User: The target is a CheW-like domain-containing protein from Treponema.

Target sequence: MLENKQTQDSYFSFKLSSVMFSLPVKYVREVFEFEKITPIPNSLAYLKGVMNVRGNVVSIADFRMLFGFECSDDLKGTQIIIMEIPRAGGEKPFPLGIIADSVDVVSPLNLISAESKAYGITEDKAKFVSAVARRDDEFILVLNPEKILEFIESDVSRAVDLLALGRQI

Starting nanobody: QVQLVESGGGLVQSGDSLRLSCTASGRTQFIKSMGWYRQAPGKRRELVADIKSSGKANYADSVKGRFTISRDNTKDTVYLQMNSLKPEDTAVYYCNAKDYIKGGEYWGKGTQVTVSS

Predicted structure:
């Protein structure tokens, strides 16, 4: 109990637009440079498409759009972060990819007692941020991927299902 | 942290082939490229080939057309197929990995390849 091997949770930091975010490393399955995603016709703007990841179809969401940030249509030079997100009712984590404008480091973070609204997140999006951290002289918003998935899961699942039916038809 | 383990080196004759392998373990989800460097006695370590997570490969001019880098479906193991070996290919071959973490670079202990005339 005293010997968590000096584990503080490690966090993977990255930028969405100009804002520094992070998430616990336990959610991160893999990181790619952006190459190609298959668009989903008539989907929500933040659902950019799907990728084949090791034989599995994974939806790619643009959280910059979800948070209402300014973002470029040109995805060259961005990274795709593949997450595996635990679900209460599911036996397997839900795979979800997100677009990052840049990646930074994996490090422990000093979580501070501060509300995300003070850092440019609107009230209706505050639930998607679980904590604020400080590193040197910058602030980092810690994502809550499980809360985000609760909000978007049906849309993501429907888009994948429609794409699969289209390929069969 | 990432650990790299090489295998497949040895002594061969000019014109022979060898296949090297390197397996990464540990926190491998952040690796952006893996590859091979070599160092002959009295020479600087030089890039031989590398492959990005996207599958894009780069080769040194001295090995193009003779060497092929590839990796398995897990992306944790890379291979270097070395064909038409020459005595000047004699060196210690080191596996290398770079990750998306600033300053993240990892090296294997190396495996000797010796090509006799």
């Amino acid at each position: 109990m005293l010997e968590n091997k000096q584990t503080q949770d490690s966090y993977f930091s990255f930028k969405l637009s100009s804002v520094m975010f992070s998430l616990p490393v336990k959610y991160v399955r893999e990181v790619f440079e952006f190459e190609k995603i298959t668009p989903i016709p008539n989907s929500l703007a933040y659902l950019k498409g799907v990728m084949n990841v090791r034989g599995n179809v994974v939806s790619i969401a643009d959280f910059r759009m979800l948070f209402g940030f300014e973002c470029s249509d040109d995805l060259k030079g961005t990274q795709i972060i593949i997450m595996e997100i635990p679900r209460a009712g599911g036996e397997k984590p839900f795979p979800l990819g997100i677009i990052a404008d840049s990646v930074d480091v994996v490090s422990p973070l000093n979580l501070i007692s501060a509300e995300s609204k003070a850092y440019g997140i609107t009230e209706d999006k505050a639930k998607f941020v679980s904590a604020v951290a400080r590193r040197d002289d910058e602030f980092i918003l810690v994502l809550n991927p499980e809360k985000i998935l609760e909000f978007i899961e049906s849309d993501v699942s429907r888009a994948v299902d429609l794409l699969a039916l289209g390929r069969q038809i | 942290q990432v650990q790299l383990v090489e295998s497949g080196g040895g002594l061969v004759q000019s014109g022979d082939s060898l296949r090297l392998s390197c397996t990464a373990s540990g926190r491998t989800q952040f690796i952006k490229s893996m590859g091979w460097y070599r160092q002959a006695p009295g020479k600087r370590r030089e890039l031989v080939a590398d492959i990005k997570s996207s599958g894009k490969a780069n080769y040194a001019d001295s090995v193009k057309g003779r060497f092929t880098i590839s990796r398995d479906n897990t992306k944790d193991t890379v291979y270097l197929q070395m064909n038409s070996l020459k005595p000047e290919d004699t060196a210690v071959y080191y596996c290398n990995a770079k990750d998306y973490i600033k300053g993240g670079e990892y090296w294997g202990k190396g495996t000797q390849v010796t090509v006799s005339s």

Expert: Every structure and every effect on binding described here is predicted by computation, not measured.

User: With each chain numbered sequentially, the first step is F30I in the nanobody's CDR1. What happens?

Expert: Computed binding goes down, so F30 stays. Neither the starting design nor this variant can be placed reliably on the target, which leaves no contacts to explain the drop.

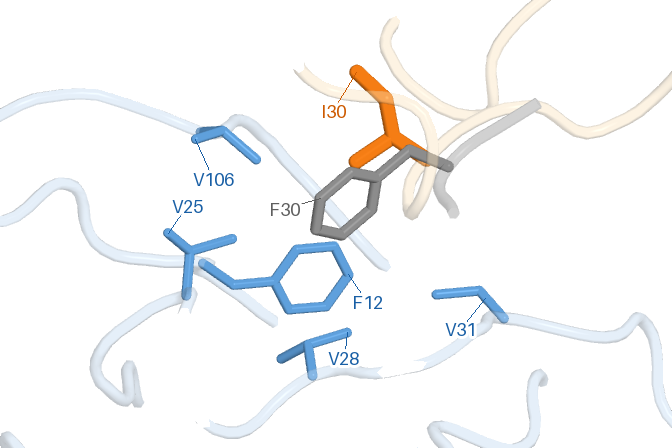
F30I with the old side chain in gray, the new one in orange, and target residues F12, V25, V28, V31 and V106 in blue. Here and below, any dashes link polar atoms that lie close in one sampled model; the text counts only contacts that most of the models share.

User: What about F30Y at the same position?

Expert: It also underperforms the starting design in silico and is dropped. Tyrosine adds a hydroxyl to the ring, but with both poses uncertain, what that group meets is unknown.

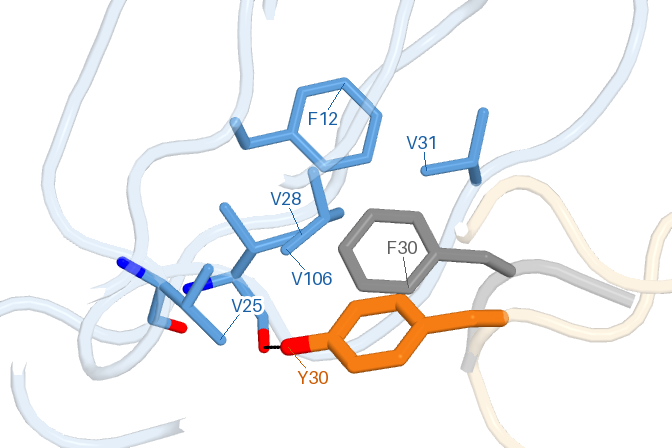
F30Y with target residues F12, V25, V28, V31 and V106.

User: How does S54T in CDR2 fare?

Expert: Computed binding is essentially unchanged, and S54 is retained. Threonine keeps the hydroxyl and adds a methyl group, and the binding mode remains unresolved.

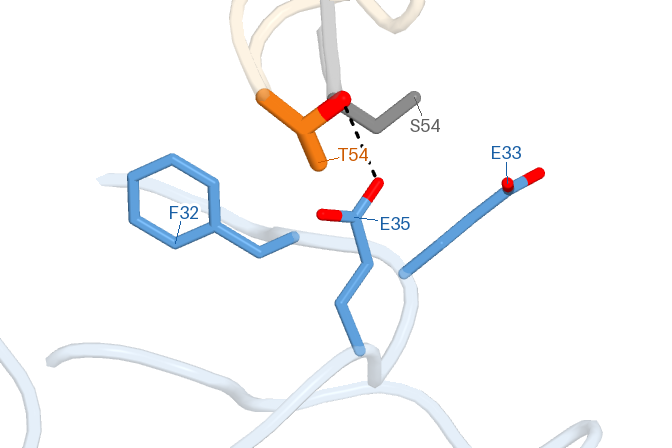
S54T beside the target's F32, E33 and E35.

User: And K98R in CDR3?

Expert: It comes out about level with the starting design in silico and is not carried forward. Both side chains are positively charged, and neither gives a dependable model of the complex.

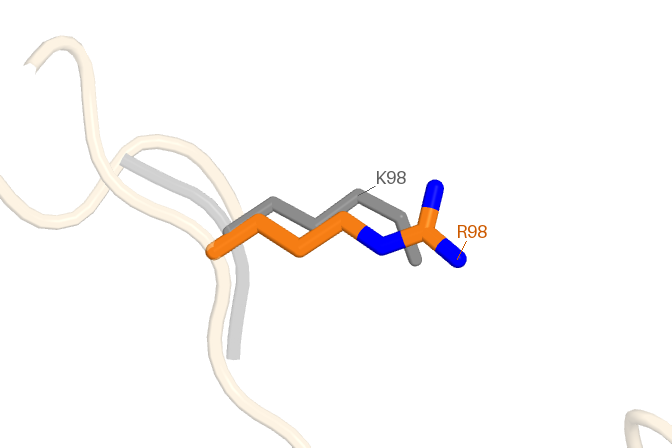
K98R, with no target residue near enough to be drawn.

User: What does S53L do in CDR2?

Expert: This substitution lowers computed binding, so the starting design stands. A small polar side chain becomes larger and hydrophobic, but neither pose is certain enough to suggest a cause.

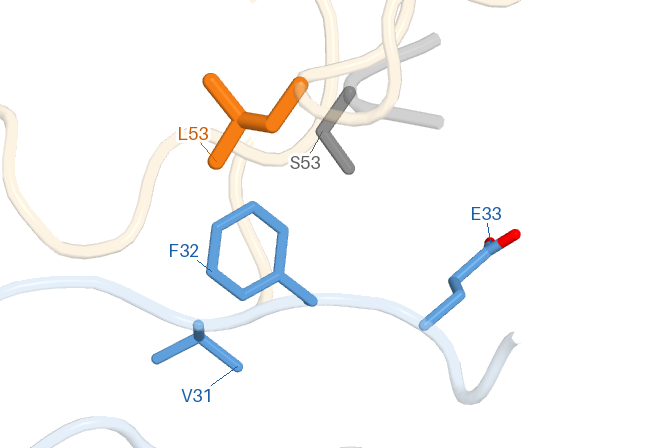
S53L with V31, F32 and E33 of the target.

User: What comes of Q29E in CDR1?

Expert: The variant underperforms in silico, and Q29 is kept. Glutamate brings a negative charge with little change in shape. Whether that charge meets the target is unclear, since the nanobody still has no settled placement.

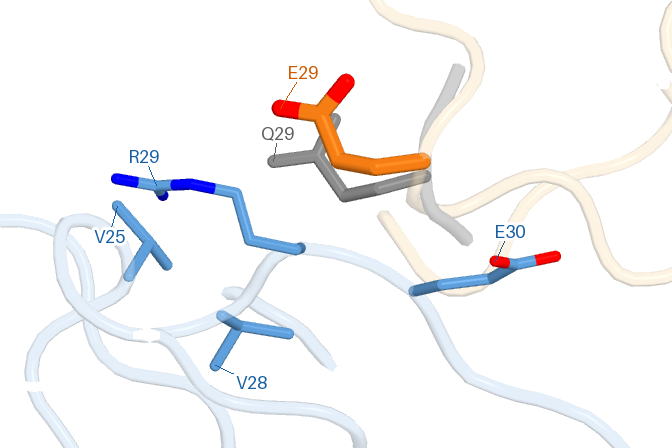
Q29E alongside target residues V25, V28, R29 and E30.

User: How about I101L in CDR3?

Expert: Computed binding goes up sharply, making this the best design so far. With I101 there is no trustworthy pose, whereas now the nanobody has a defined one, with L101 resting against F12, V105 and V106 on the target's strands.

Isoleucine and leucine are equal in size and both hydrophobic, but leucine branches one carbon farther from the backbone. That shape may fit this nonpolar surface better, or may let CDR3 adopt a more suitable conformation.

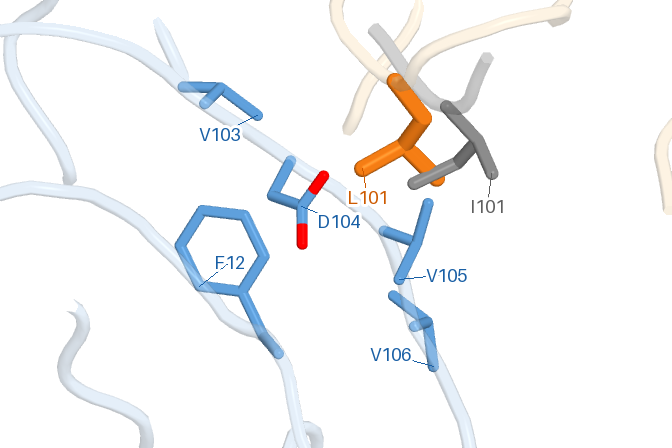
I101L with the target's F12, V103, D104, V105 and V106.

User: With L101 in place, what does F30Y do?

Expert: It underperforms the best design so far by a wide margin in silico and is discarded. In the L101 design, the binder's F30 nestles among target residues F12, V25, V28, V31 and V106. With tyrosine, the complex is no longer predicted with confidence. Those target side chains are all nonpolar, so the likely problem is a hydroxyl that must give up water without finding a hydrogen-bond partner.

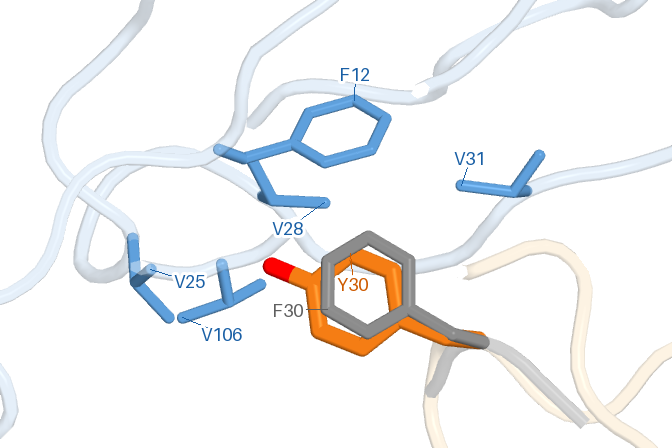
F30Y shown against F12, V25, V28, V31 and V106 of the target.

User: The next step is S53N in CDR2. What is the result?

Expert: It outperforms the L101 design in silico, so N53 joins the best design so far. Serine only grazes the target's V31 and F32. Asparagine hydrogen-bonds to the target's E30 and to the backbone of V31, lies against F32, and makes a backbone hydrogen bond with R54. Meanwhile, the binder's N73 loses its own backbone hydrogen bond with R54.

The longer amide side chain probably reaches polar partners that serine cannot. Leucine could not supply such side-chain bonds either, although it was tried before the design had a defined pose.

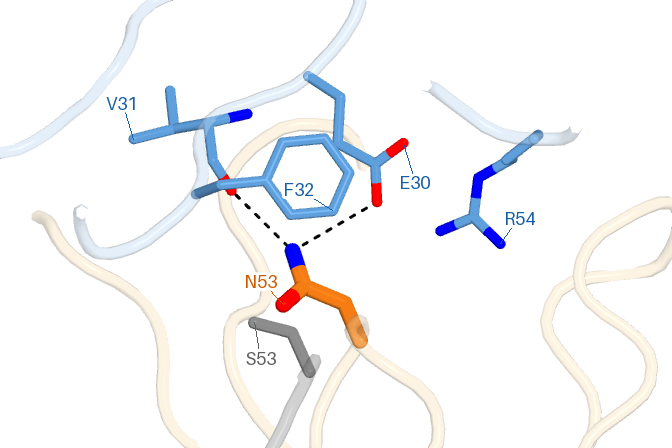
S53N among target residues E30, V31, F32 and R54.

User: What happens with K102N in CDR3?

Expert: Computed binding falls, and K102 stays. Lysine forms a salt bridge with the target's D104, and the backbones of the two residues share a hydrogen bond. Asparagine loses both interactions and only brushes D104. The bond from the binder's N53 to the target's E30 also disappears. A long, positive side chain seems to help hold this part of CDR3 against the target's strand.

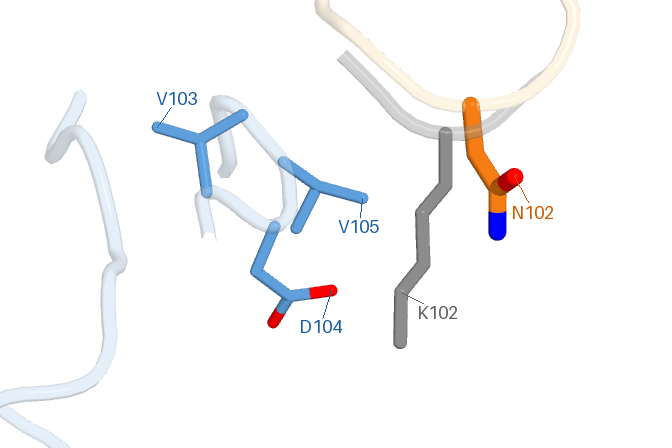
K102N next to the target's V103, D104 and V105.

User: And Y100F, also in CDR3?

Expert: This step raises computed binding and is carried into the best design so far. Tyrosine sits against the target's V31, F32, E33 and Q79 and hydrogen-bonds to the E33 backbone. Phenylalanine gives up that bond but keeps the same neighbors. Elsewhere on the binder, K32 now presses against E33, K52 forms a salt bridge with it, and K102 gains close contact with the target's D104.

The ring appears to matter more than the hydroxyl, whose removal may let the nearby lysines settle closer to E33. A hydrogen bond in a model is not always worth keeping.

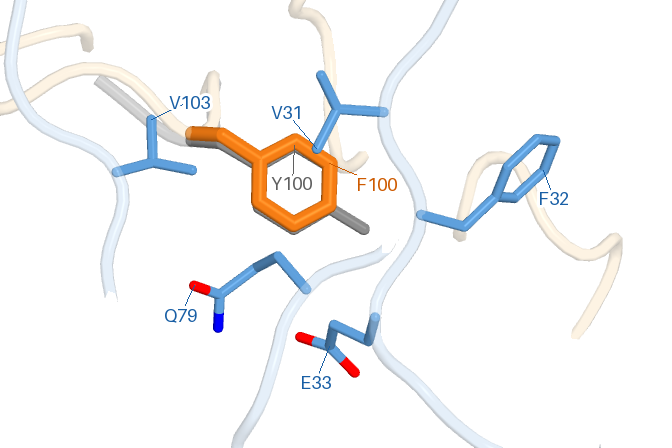
Y100F with target residues V31, F32, E33, Q79 and V103.

User: What is the effect of L101D?

Expert: The substitution underperforms in silico, so L101 remains. Aspartate still touches the target's V106 and gains a hydrogen bond to its backbone, but loses leucine's contacts with F12 and V105. Elsewhere, the binder's S54 gains a hydrogen bond to the target's E35, K102 shifts its packing from the target's D104 to V105, and K32 no longer leans on the target's E33.

The new polar bonds apparently do not repay the lost hydrophobic contact. Together with the isoleucine result, this suggests that both nonpolar character and shape count here.

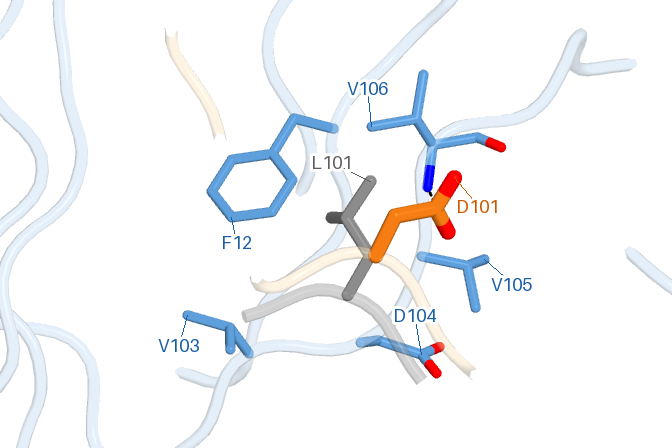
L101D beside F12, V103, D104, V105 and V106 of the target.

User: How does S54E in CDR2 turn out?

Expert: Computed binding goes down, and serine is kept. S54 makes only glancing contact with the target's F32 and E35, while glutamate puts a negative charge near the negative E35. The binder also loses the K32 packing and K52 salt bridge at the target's E33, along with the N53 bond to E30. Charge repulsion is a plausible cause, and it would fit the earlier lack of effect from neutral threonine, though that step had no reliable pose.

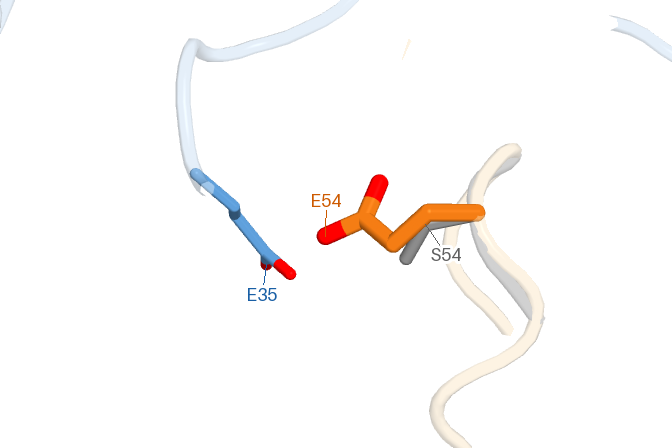
S54E with the target's E35.

User: Back in CDR1, what about F30W?

Expert: Tryptophan underperforms phenylalanine in silico and is not adopted. It keeps the contacts with the target's F12, V25, V28 and V106 but loses the one with V31. The larger ring system can evidently occupy this hydrophobic patch, though probably with a poorer fit.

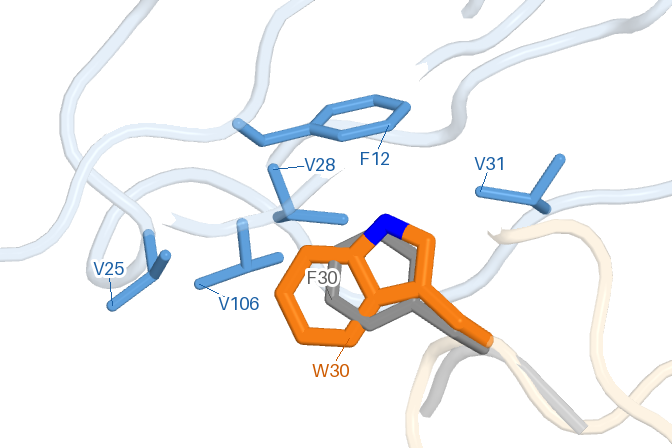
F30W amid target residues F12, V25, V28, V31 and V106.

User: What does F100L do in CDR3?

Expert: Computed binding drops steeply, so F100 stays. Leucine still meets the target's V31 and E33 but no longer reaches F32 or Q79. Also lost are the binder's K32 packing and K52 salt bridge with E33, and its N53 hydrogen bond with E30. Both tyrosine and phenylalanine span this site, which suggests that a broad aromatic ring is needed to fill it and support the neighboring polar contacts.

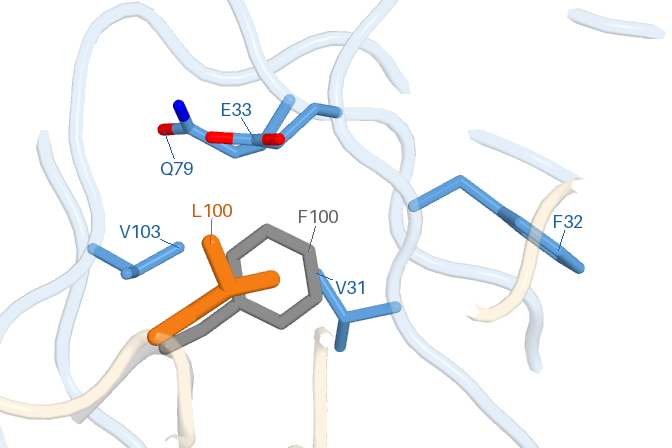
F100L with the target's V31, F32, E33, Q79 and V103.

User: And F30I, made on the best design so far?

Expert: It underperforms heavily in silico, and F30 is retained. Of phenylalanine's target partners, isoleucine keeps only F12, losing V25, V28, V31 and V106. The binder's L101 leaves F12 and V106 and picks up the target's D104, and N53 loses its bond to the target's E30. New hydrogen bonds from the binder's R27 to the target's S10 and V106 backbone do not make up the difference. A smaller, branched side chain seems unable to cover the patch, even though it is hydrophobic.

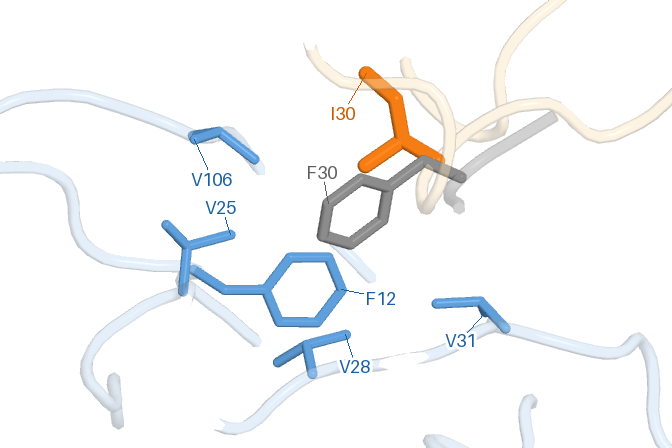
F30I shown with F12, V25, V28, V31 and V106 on the target.

User: Which design is best overall?

Expert: It is the one carrying S53N, Y100F and I101L. It far outperforms the starting nanobody in silico, and its interface is predicted with confidence.

Final sequence: QVQLVESGGGLVQSGDSLRLSCTASGRTQFIKSMGWYRQAPGKRRELVADIKNSGKANYADSVKGRFTISRDNTKDTVYLQMNSLKPEDTAVYYCNAKDFLKGGEYWGKGTQVTVSS

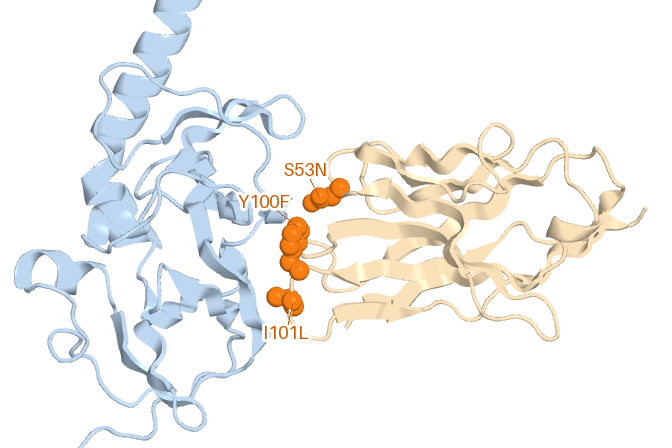
The whole final complex, with the target in pale blue, the binder in pale orange, and the side chains that differ from the start as orange spheres.

User: What does this target want from a binder?

Expert: The predictions favor a closely fitted hydrophobic core built from binder positions 30, 100 and 101. Position 30 does best with phenylalanine, set among the target's F12, V25, V28, V31 and V106. Position 100 favors an aromatic ring, phenylalanine over tyrosine, across the target's V31, F32, E33 and Q79. Position 101 favors leucine against the target's F12, V105 and V106.

Around that core, the models favor polar groups that complement the target's acidic residues: asparagine at binder position 53 for E30 and the V31 backbone, and lysine at 102 for D104. The binder's K32 and K52 form salt bridges with the target's E33, and its Q29 pairs backbone to backbone with V31, though no step isolates the worth of those contacts.

The predictions disfavor tyrosine, tryptophan or isoleucine at binder position 30, leucine in place of the ring at 100, isoleucine or aspartate at 101, asparagine at 102, and a negative charge at 54 beside the target's E35. On this surface, hydrophobicity alone is not enough for good computed binding, because each core position also favors a particular shape.